# A helical minibinder against a bacterial UPF0235 protein

The starting design was a 94-residue minibinder that laid its second and third helices across the strands and neighbouring loops of its target, the UPF0235 protein SAMN02745166_02012 from Verrucomicrobiota. All structures and binding outcomes described here were computed, not measured.

Target sequence: MNAENLTQLVVRVTPNARKSEILNWGMDEKGRSVLLLKLGAPPVDGKANTELIQFLAKTLGCSKSQITLLRGEGSRQKVLELPQSAYDKLPAVK

Starting design: FEGMSEKELEREIKKLLREVKRYRREIKKMAKNLSNQEYKNRLLTYGEALGETEVELHKAKSKESKANLAQMAQNILRLAKNLMEAIAKEQASQ

Predicted starting complex, target first:
Amino acid sequence: MNAENLTQLVVRVTPNARKSEILNWGMDEKGRSVLLLKLGAPPVDGKANTELIQFLAKTLGCSKSQITLLRGEGSRQKVLELPQSAYDKLPAVK
Amino acid sequence: FEGMSEKELEREIKKLLREVKRYRREIKKMAKNLSNQEYKNRLLTYGEALGETEVELHKAKSKESKANLAQMAQNILRLAKNLMEAIAKEQASQ
Repeated sequence: MNAENLTQLVVRVTPNARKSEILNWGMDEKGRSVLLLKLGAPPVDGKANTELIQFLAKTLGCSKSQITLLRGEGSRQKVLELPQSAYDKLPAVK
Repeated sequence: FEGMSEKELEREIKKLLREVKRYRREIKKMAKNLSNQEYKNRLLTYGEALGETEVELHKAKSKESKANLAQMAQNILRLAKNLMEAIAKEQASQ
């Protein structure tokens, strides 16, 4: 059981893209870094969330079960929890 | 939750929400007495996420939205239970 090595990632998704891809870092109203990304999925009933988790797991080299949606189920801005080792593979935050 | 009839889904959501309420109380109790700030912050984050999901479940209208939110709540409960178990184990090995 691993109670450590998890971190939060705030994302802002644009659905209905041709393909899923990471765009760049932005910032939310609290000054927190937000990963901007496009999703190759419609913005309906969990399809975007499923694609988001699958895309991040593939891109960052972890399993889908290691990524948990904490907030924003029906929102374009979402908070996920994932392994620190996966987070560290993202481009550097400015 | 996906694939259930509406009656089955409502029954399971009722069970889930009772568990959510119980664990939110247990989270508050454990966090109050916890000196490890990282564990405390993670527990409180899970409690807050569960509370927000409960509110969203009460607002949800479609079967699909309810199923997605219920699954999200169950995933967060799993994270909370695992962390609480790890904390209890650590305290027992003093």

At the centre of the interface, binder Y46, A49, M72 and I76 gathered around target L70, a strand residue. Binder E48 and E52 formed salt bridges with target R71, while binder Y46 hydrogen-bonded to target E81. Helix 3 also reached the target's loop residues D45, E73 and M1.

Each step swapped one or more binder residues in the parent, the best design up to that point.

## 1. A49I

A49 on helix 2, which rested against target L70, became isoleucine. The modelled interface deteriorated, and the swap was dropped. I49 reached both target L70 and R71, but binder Y46 lost its packing against L70. The β-branched side chain may have crowded its neighbour.

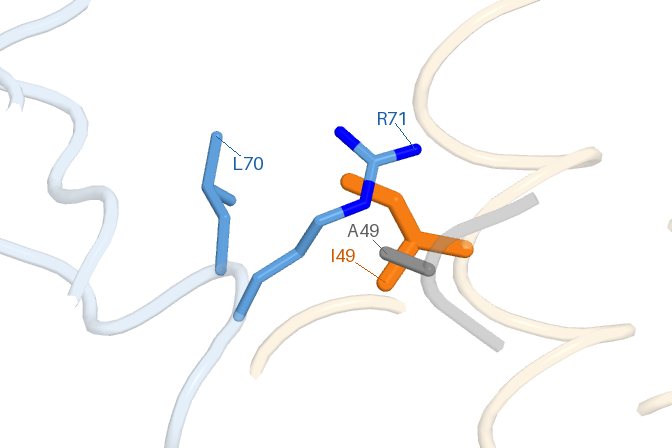
A49I beside target L70 and R71, with the old side chain in gray, the new one in orange and target residues in blue. These views use one predicted model apiece and draw its polar contacts as dashes; some don't hold up in repeat predictions, and the text doesn't count them.

## 2. M72E

M72 on helix 3 lay across target L69, L70, R71 and E73. Replacing it with glutamate was predicted to destabilize the complex severely, and no reliable binding pose emerged. A likely cause was the cost of burying a negative charge against leucines and near the acidic E73.

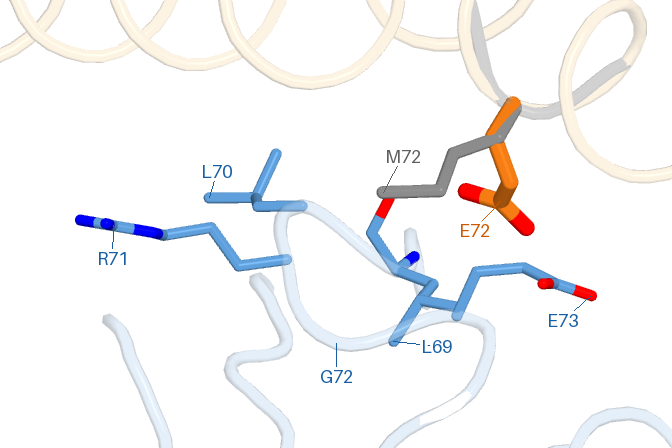
M72E laid onto the parent's pose, with target L69 through E73.

## 3. R42L

Leucine replaced R42, a helix 2 residue hydrogen-bonded to the backbone of target A3. The modelled interface deteriorated. L42, whose side chain cannot make that bond, only grazed target L6 and E81. Binder Y46 also came away from target L70, and binder E48 lost its salt bridge to target R71, suggesting that the disturbance spread along the helix.

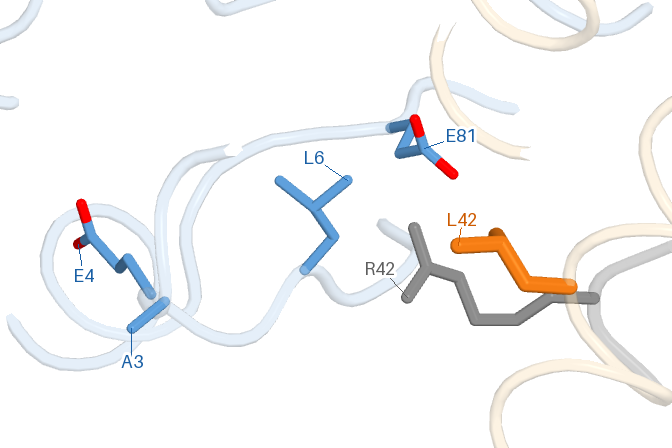
R42L with target A3, E4, L6 and E81.

## 4. T45S

T45 on helix 2, in only faint contact with target Q8 and L70, was trimmed to serine. The swap was predicted to stabilize the complex and was carried forward. S45 formed a hydrogen bond with Q8, a strand residue. Removing threonine's methyl group perhaps freed the hydroxyl to turn toward the glutamine amide.

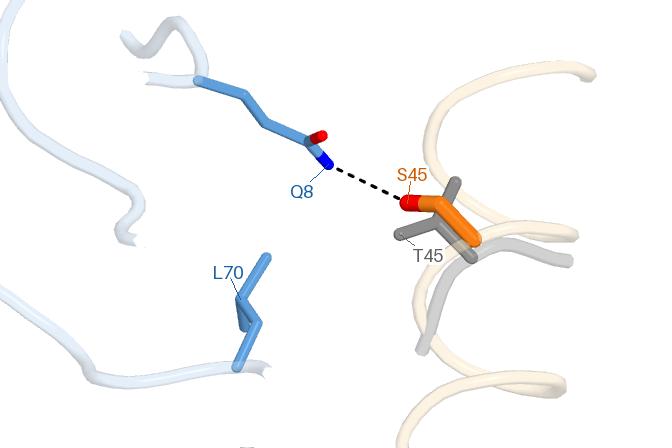
T45S with target Q8 and L70.

## 5. A86L

A86 on helix 3 had no lasting contact with the target. With leucine in its place, the modelled interface was essentially unchanged, and the parent stayed. L86 merely brushed target A3 and E4, probably burying too little surface to matter.

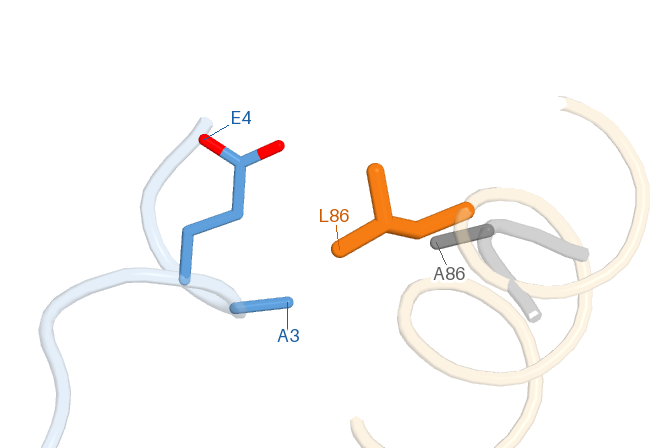
A86L near target A3 and E4.

## 6. T53R

Arginine replaced T53, which skimmed target L70 from helix 2. This was predicted to destabilize the complex. R53 hydrogen-bonded to the backbone of target L69 and L70, but binder E52 lost its salt bridge to target R71, and binder M72 lost its packing against target L70 and E73. The new bonds apparently did not repay those losses.

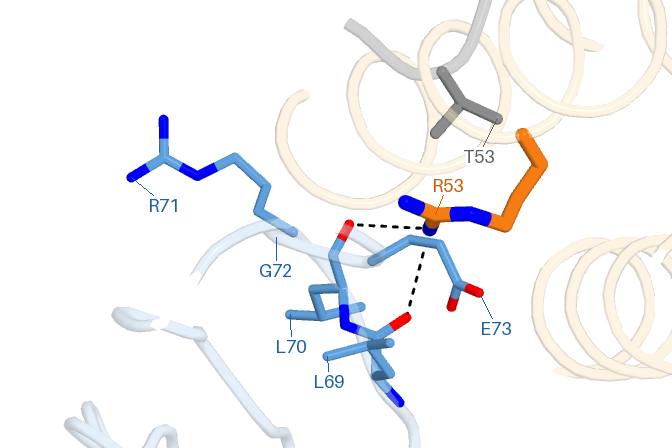
T53R alongside target L69 through E73.

## 7. A49F

A49, still seated against target L70, became phenylalanine. The modelled interface improved, and the swap joined T45S in the parent. The ring covered target Q8, L70 and R71, at the expense of binder Y46's contact with L70 and of binder E48's salt bridge and E52's packing with R71. Since isoleucine had fared poorly here, shape probably mattered more than bulk alone: a flat ring can lie across both a leucine and the stem of an arginine.

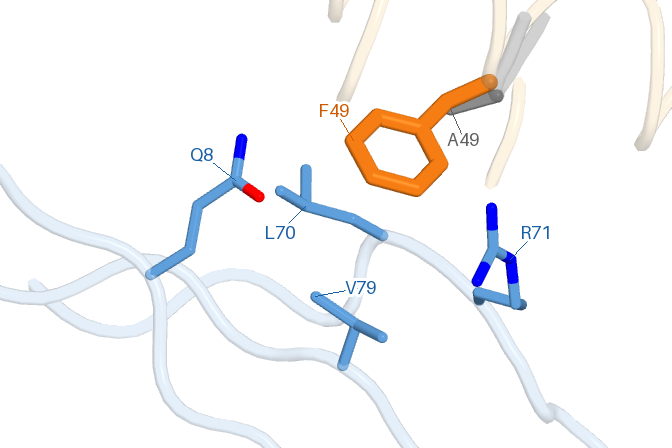
A49F with target Q8, L70, R71 and V79.

## 8. S45E

S45, which in this parent only lightly touched target Q8, became glutamate. The predicted stability of the complex hardly moved, so serine stayed. E45 hydrogen-bonded to Q8, while binder M72 lost contact with target R71. The gain and the loss may have cancelled.

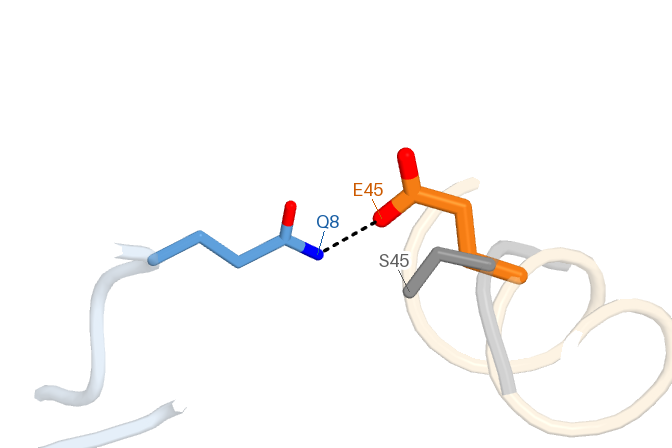
S45E beside target Q8.

## 9. M72Y

Tyrosine replaced M72, then in contact with target L69, R71 and E73. The modelled interface deteriorated sharply, and the binder could no longer be placed with confidence. Together with the glutamate result, this suggested that the site suited a flexible, nonpolar chain better than either a charge or a rigid ring.

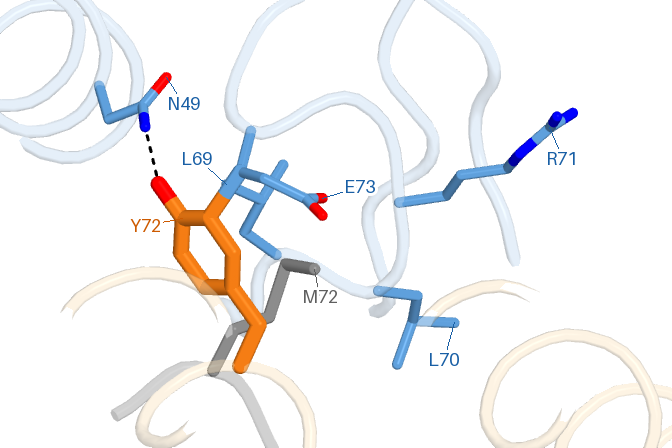
M72Y with target N49, L69, L70, R71 and E73.

## 10. N68H

N68 on helix 3 leaned on target E73 and hydrogen-bonded to it. Histidine left the modelled interface about as it was and was not adopted. H68 kept both interactions and added packing against target D45. Either side chain can donate a hydrogen bond to a carboxylate, which may explain the tie.

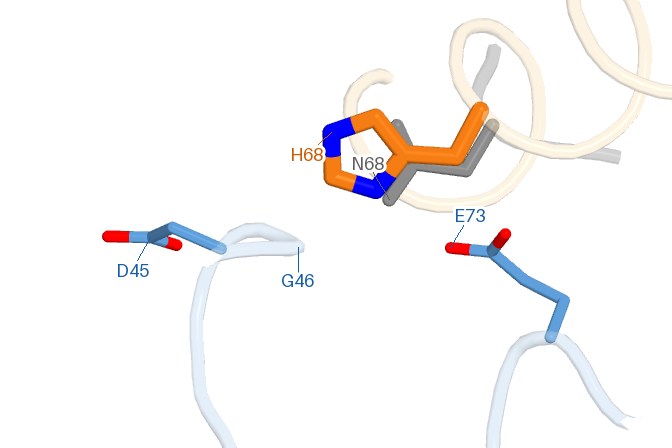
N68H with target D45, G46 and E73.

## 11. F49Y

F49, spread over target Q8, L70 and R71, became tyrosine. The swap was predicted neither to stabilize nor to destabilize the complex appreciably, and phenylalanine remained. Y49 still covered L70 and R71 and now hydrogen-bonded to Q8, while binder K89 gained contact with target M1. The ring common to both residues seemed to supply the benefit.

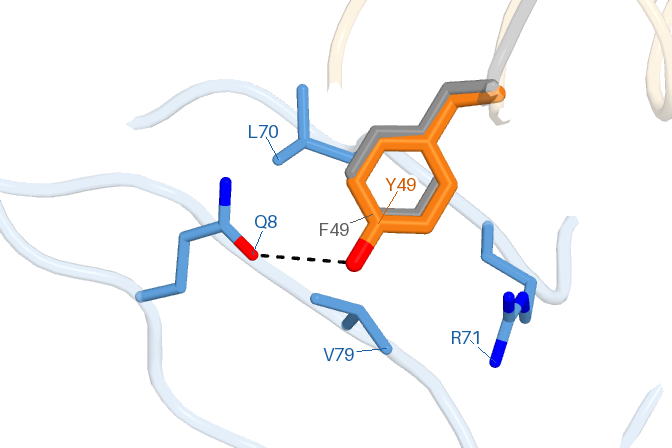
F49Y with target Q8, L70, R71 and V79.

## 12. R42N, F49Q and L79I

Asparagine replaced R42, now against target L6; glutamine replaced F49, over target Q8, L70 and R71; and isoleucine replaced L79, which met target T68 from helix 3. The modelled interface deteriorated greatly, leaving no dependable pose. Loss of the aromatic ring was a plausible contributor, but the three effects could not be separated.

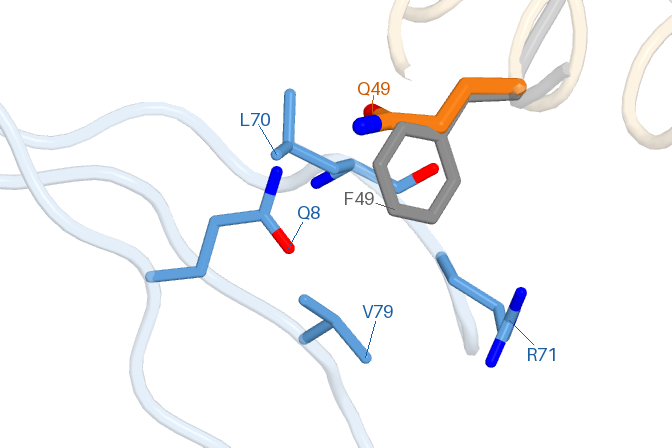
F49Q laid onto the parent's pose, with target Q8, L70, R71 and V79.

## 13. N68Y, L69R and I76R

On helix 3, binder N68 and L69, both touching target E73, became tyrosine and arginine, and I76, against target L70, also became arginine. Together they were predicted to destabilize the complex heavily, and no convincing arrangement was found. Putting charges at two nonpolar packing positions may have been costly, although no single swap could be blamed.

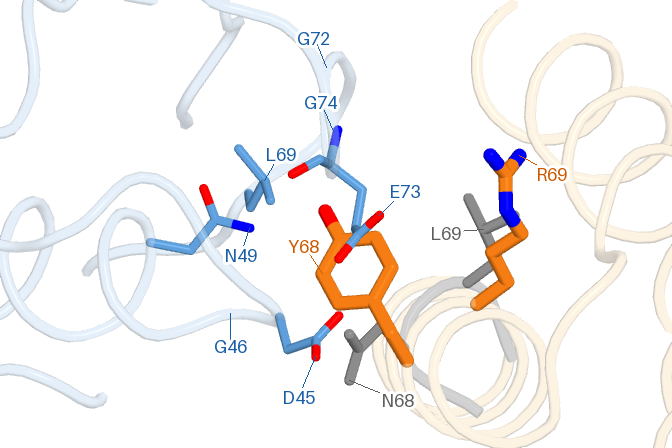
N68Y and L69R laid onto the parent's pose, near target D45, G46, N49, L69 and E73.

## 14. Y46N, E64W and L83T

Y46, which lay against target E81 and hydrogen-bonded to it, became asparagine. On helix 3, E64, against target D45, became tryptophan, and L83, with no regular target contact, became threonine. A steep deterioration of the modelled interface followed, with no trustworthy pose. Asparagine may have been too short to reach E81, or tryptophan too large for its site, but the cause remained unresolved.

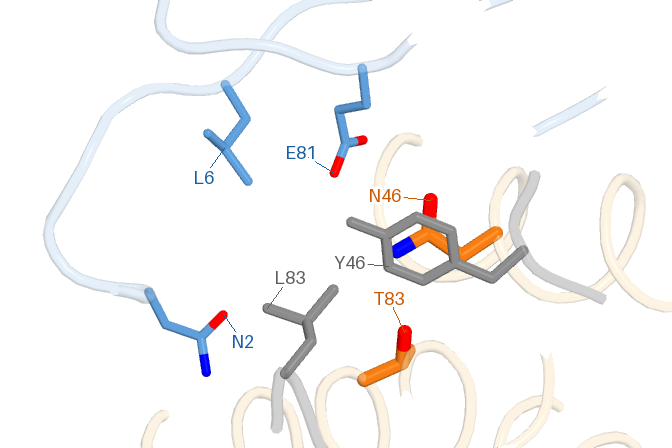
Y46N and L83T laid onto the parent's pose, with target N2, L6 and E81.

## 15. T53R, S65K and A86L

T53, now without a consistent target contact, became arginine. On helix 3, S65 and A86, which just grazed target E73 and N2 respectively, became lysine and leucine. The combination was predicted to stabilize the complex, and all three swaps were carried forward.

R53 hydrogen-bonded to the backbone of target L70, L86 settled against target M1, and K65 only brushed E73, though with a complementary charge. Binder E48 regained its salt bridge to target R71, while binder F49 lost its packing against target Q8. In an earlier parent lacking F49, T53R alone had been unfavorable and A86L neutral. The gain could therefore have come from K65, from the changed surroundings or from the swaps acting together.

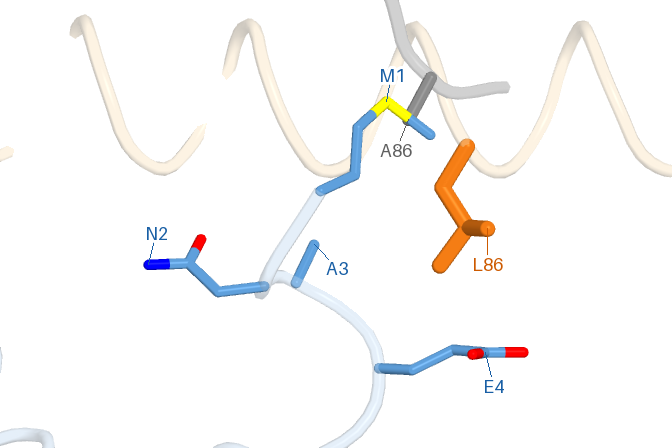
A86L with target M1, N2, A3 and E4.

## 16. S45N, F49A and E85K

S45, hydrogen-bonded to target Q8, became asparagine; F49, over target L70 and R71, reverted to alanine; and E85, outside the interface on helix 3, became lysine. The modelled interface deteriorated. N45 lost the hydrogen bond, A49 scarcely reached L70 and R71, and K85 found no steady partner. Binder Y46 and E52 recovered their packing against L70 and R71 respectively, but this apparently could not offset the combined losses.

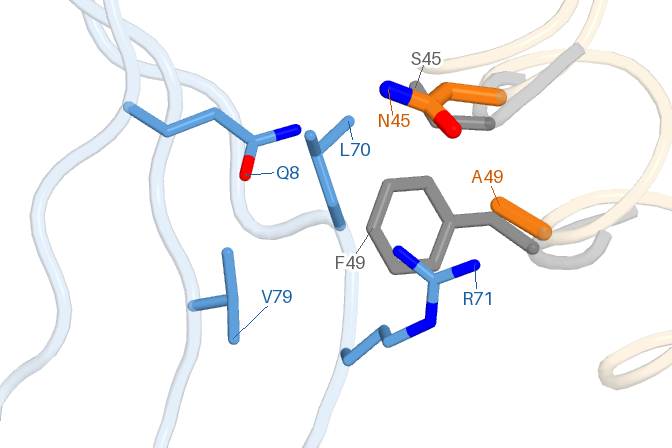
F49A and S45N with target Q8, L70, R71 and V79.

## 17. L69K

Binder L69, resting against target E73, became lysine. The swap was predicted to destabilize the complex strongly, and the binder's position became uncertain. Although lysine offered the opposite charge to E73, leucine's nonpolar packing was probably worth more, whether against the glutamate's stem or within the binder itself.

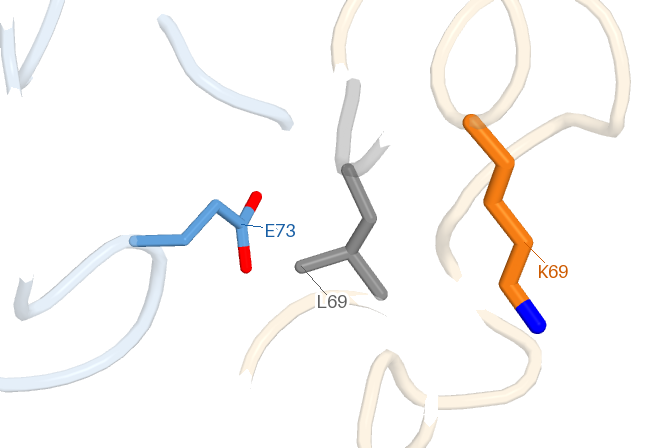
L69K laid onto the parent's pose, beside target E73.

## 18. E64M, I76N and K89D

Along helix 3, methionine replaced E64, by now without a stable target contact; asparagine replaced I76, against target L70; and aspartate replaced K89, which skimmed target M1. The modelled interface deteriorated drastically, and no well-defined pose remained. As in step 13, a polar residue facing L70 was a reasonable suspect, but position 76 was never changed alone.

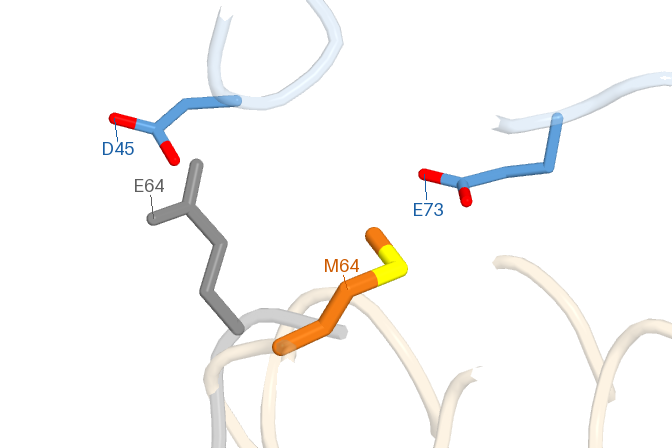
E64M laid onto the parent's pose, with target D45 and E73.

## 19. F49Y

Tyrosine again replaced F49, which in this parent covered target L70 and R71. The modelled interface held level, and phenylalanine was retained. Y49 preserved that packing and added a hydrogen bond to target Q8. The bond may have done little more than replace those the hydroxyl would otherwise make with water.

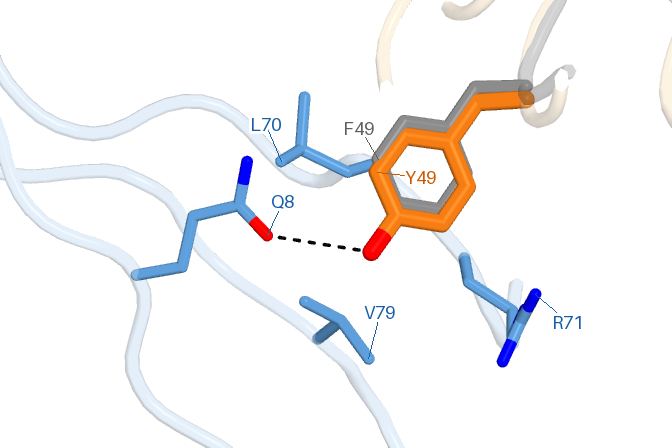
F49Y among target Q8, L70, R71 and V79.

## The resulting design

The best design overall arose in step 15 and carried T45S, A49F, T53R, S65K and A86L. Its modelled interface was greatly improved over the starting one and was predicted with confidence.

Final design: FEGMSEKELEREIKKLLREVKRYRREIKKMAKNLSNQEYKNRLLSYGEFLGEREVELHKAKSKEKKANLAQMAQNILRLAKNLMELIAKEQASQ

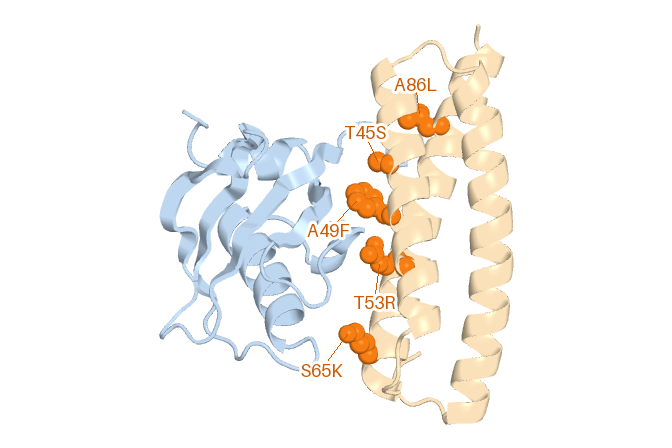
The whole final complex, with the target in pale blue, the binder in pale orange and side chains that differ from the start as orange spheres.

## What this target wants from a binder

The predictions favored nonpolar cover over target L70 and its neighbours. On the binder, this meant an aromatic ring at 49, either phenylalanine or tyrosine, with methionine at 72 and leucine at 69. Binder I76, L79 and L86 extended the packing to target L70, T68 and M1 respectively, although their individual worth was not established.

Around that core, the predictions favored well-placed polar partners. Binder position 45 needed a hydrogen-bonding group for target Q8, with serine and glutamate serving about equally, and position 68 accepted asparagine or histidine opposite target E73. The best design also paired binder Y46 with target E81, and binder E48 and E52 with target R71. Arginine at 53 was favored only in company with K65 and L86, in a design that already had F49.

The models argued most strongly against glutamate or tyrosine at binder position 72 and lysine at 69, and also against isoleucine at 49 and leucine at 42. Polar residues at 76 were suspect. An added hydrogen bond or an opposite charge gave no predicted gain when it came at the expense of the packing made by binder M72 or L69.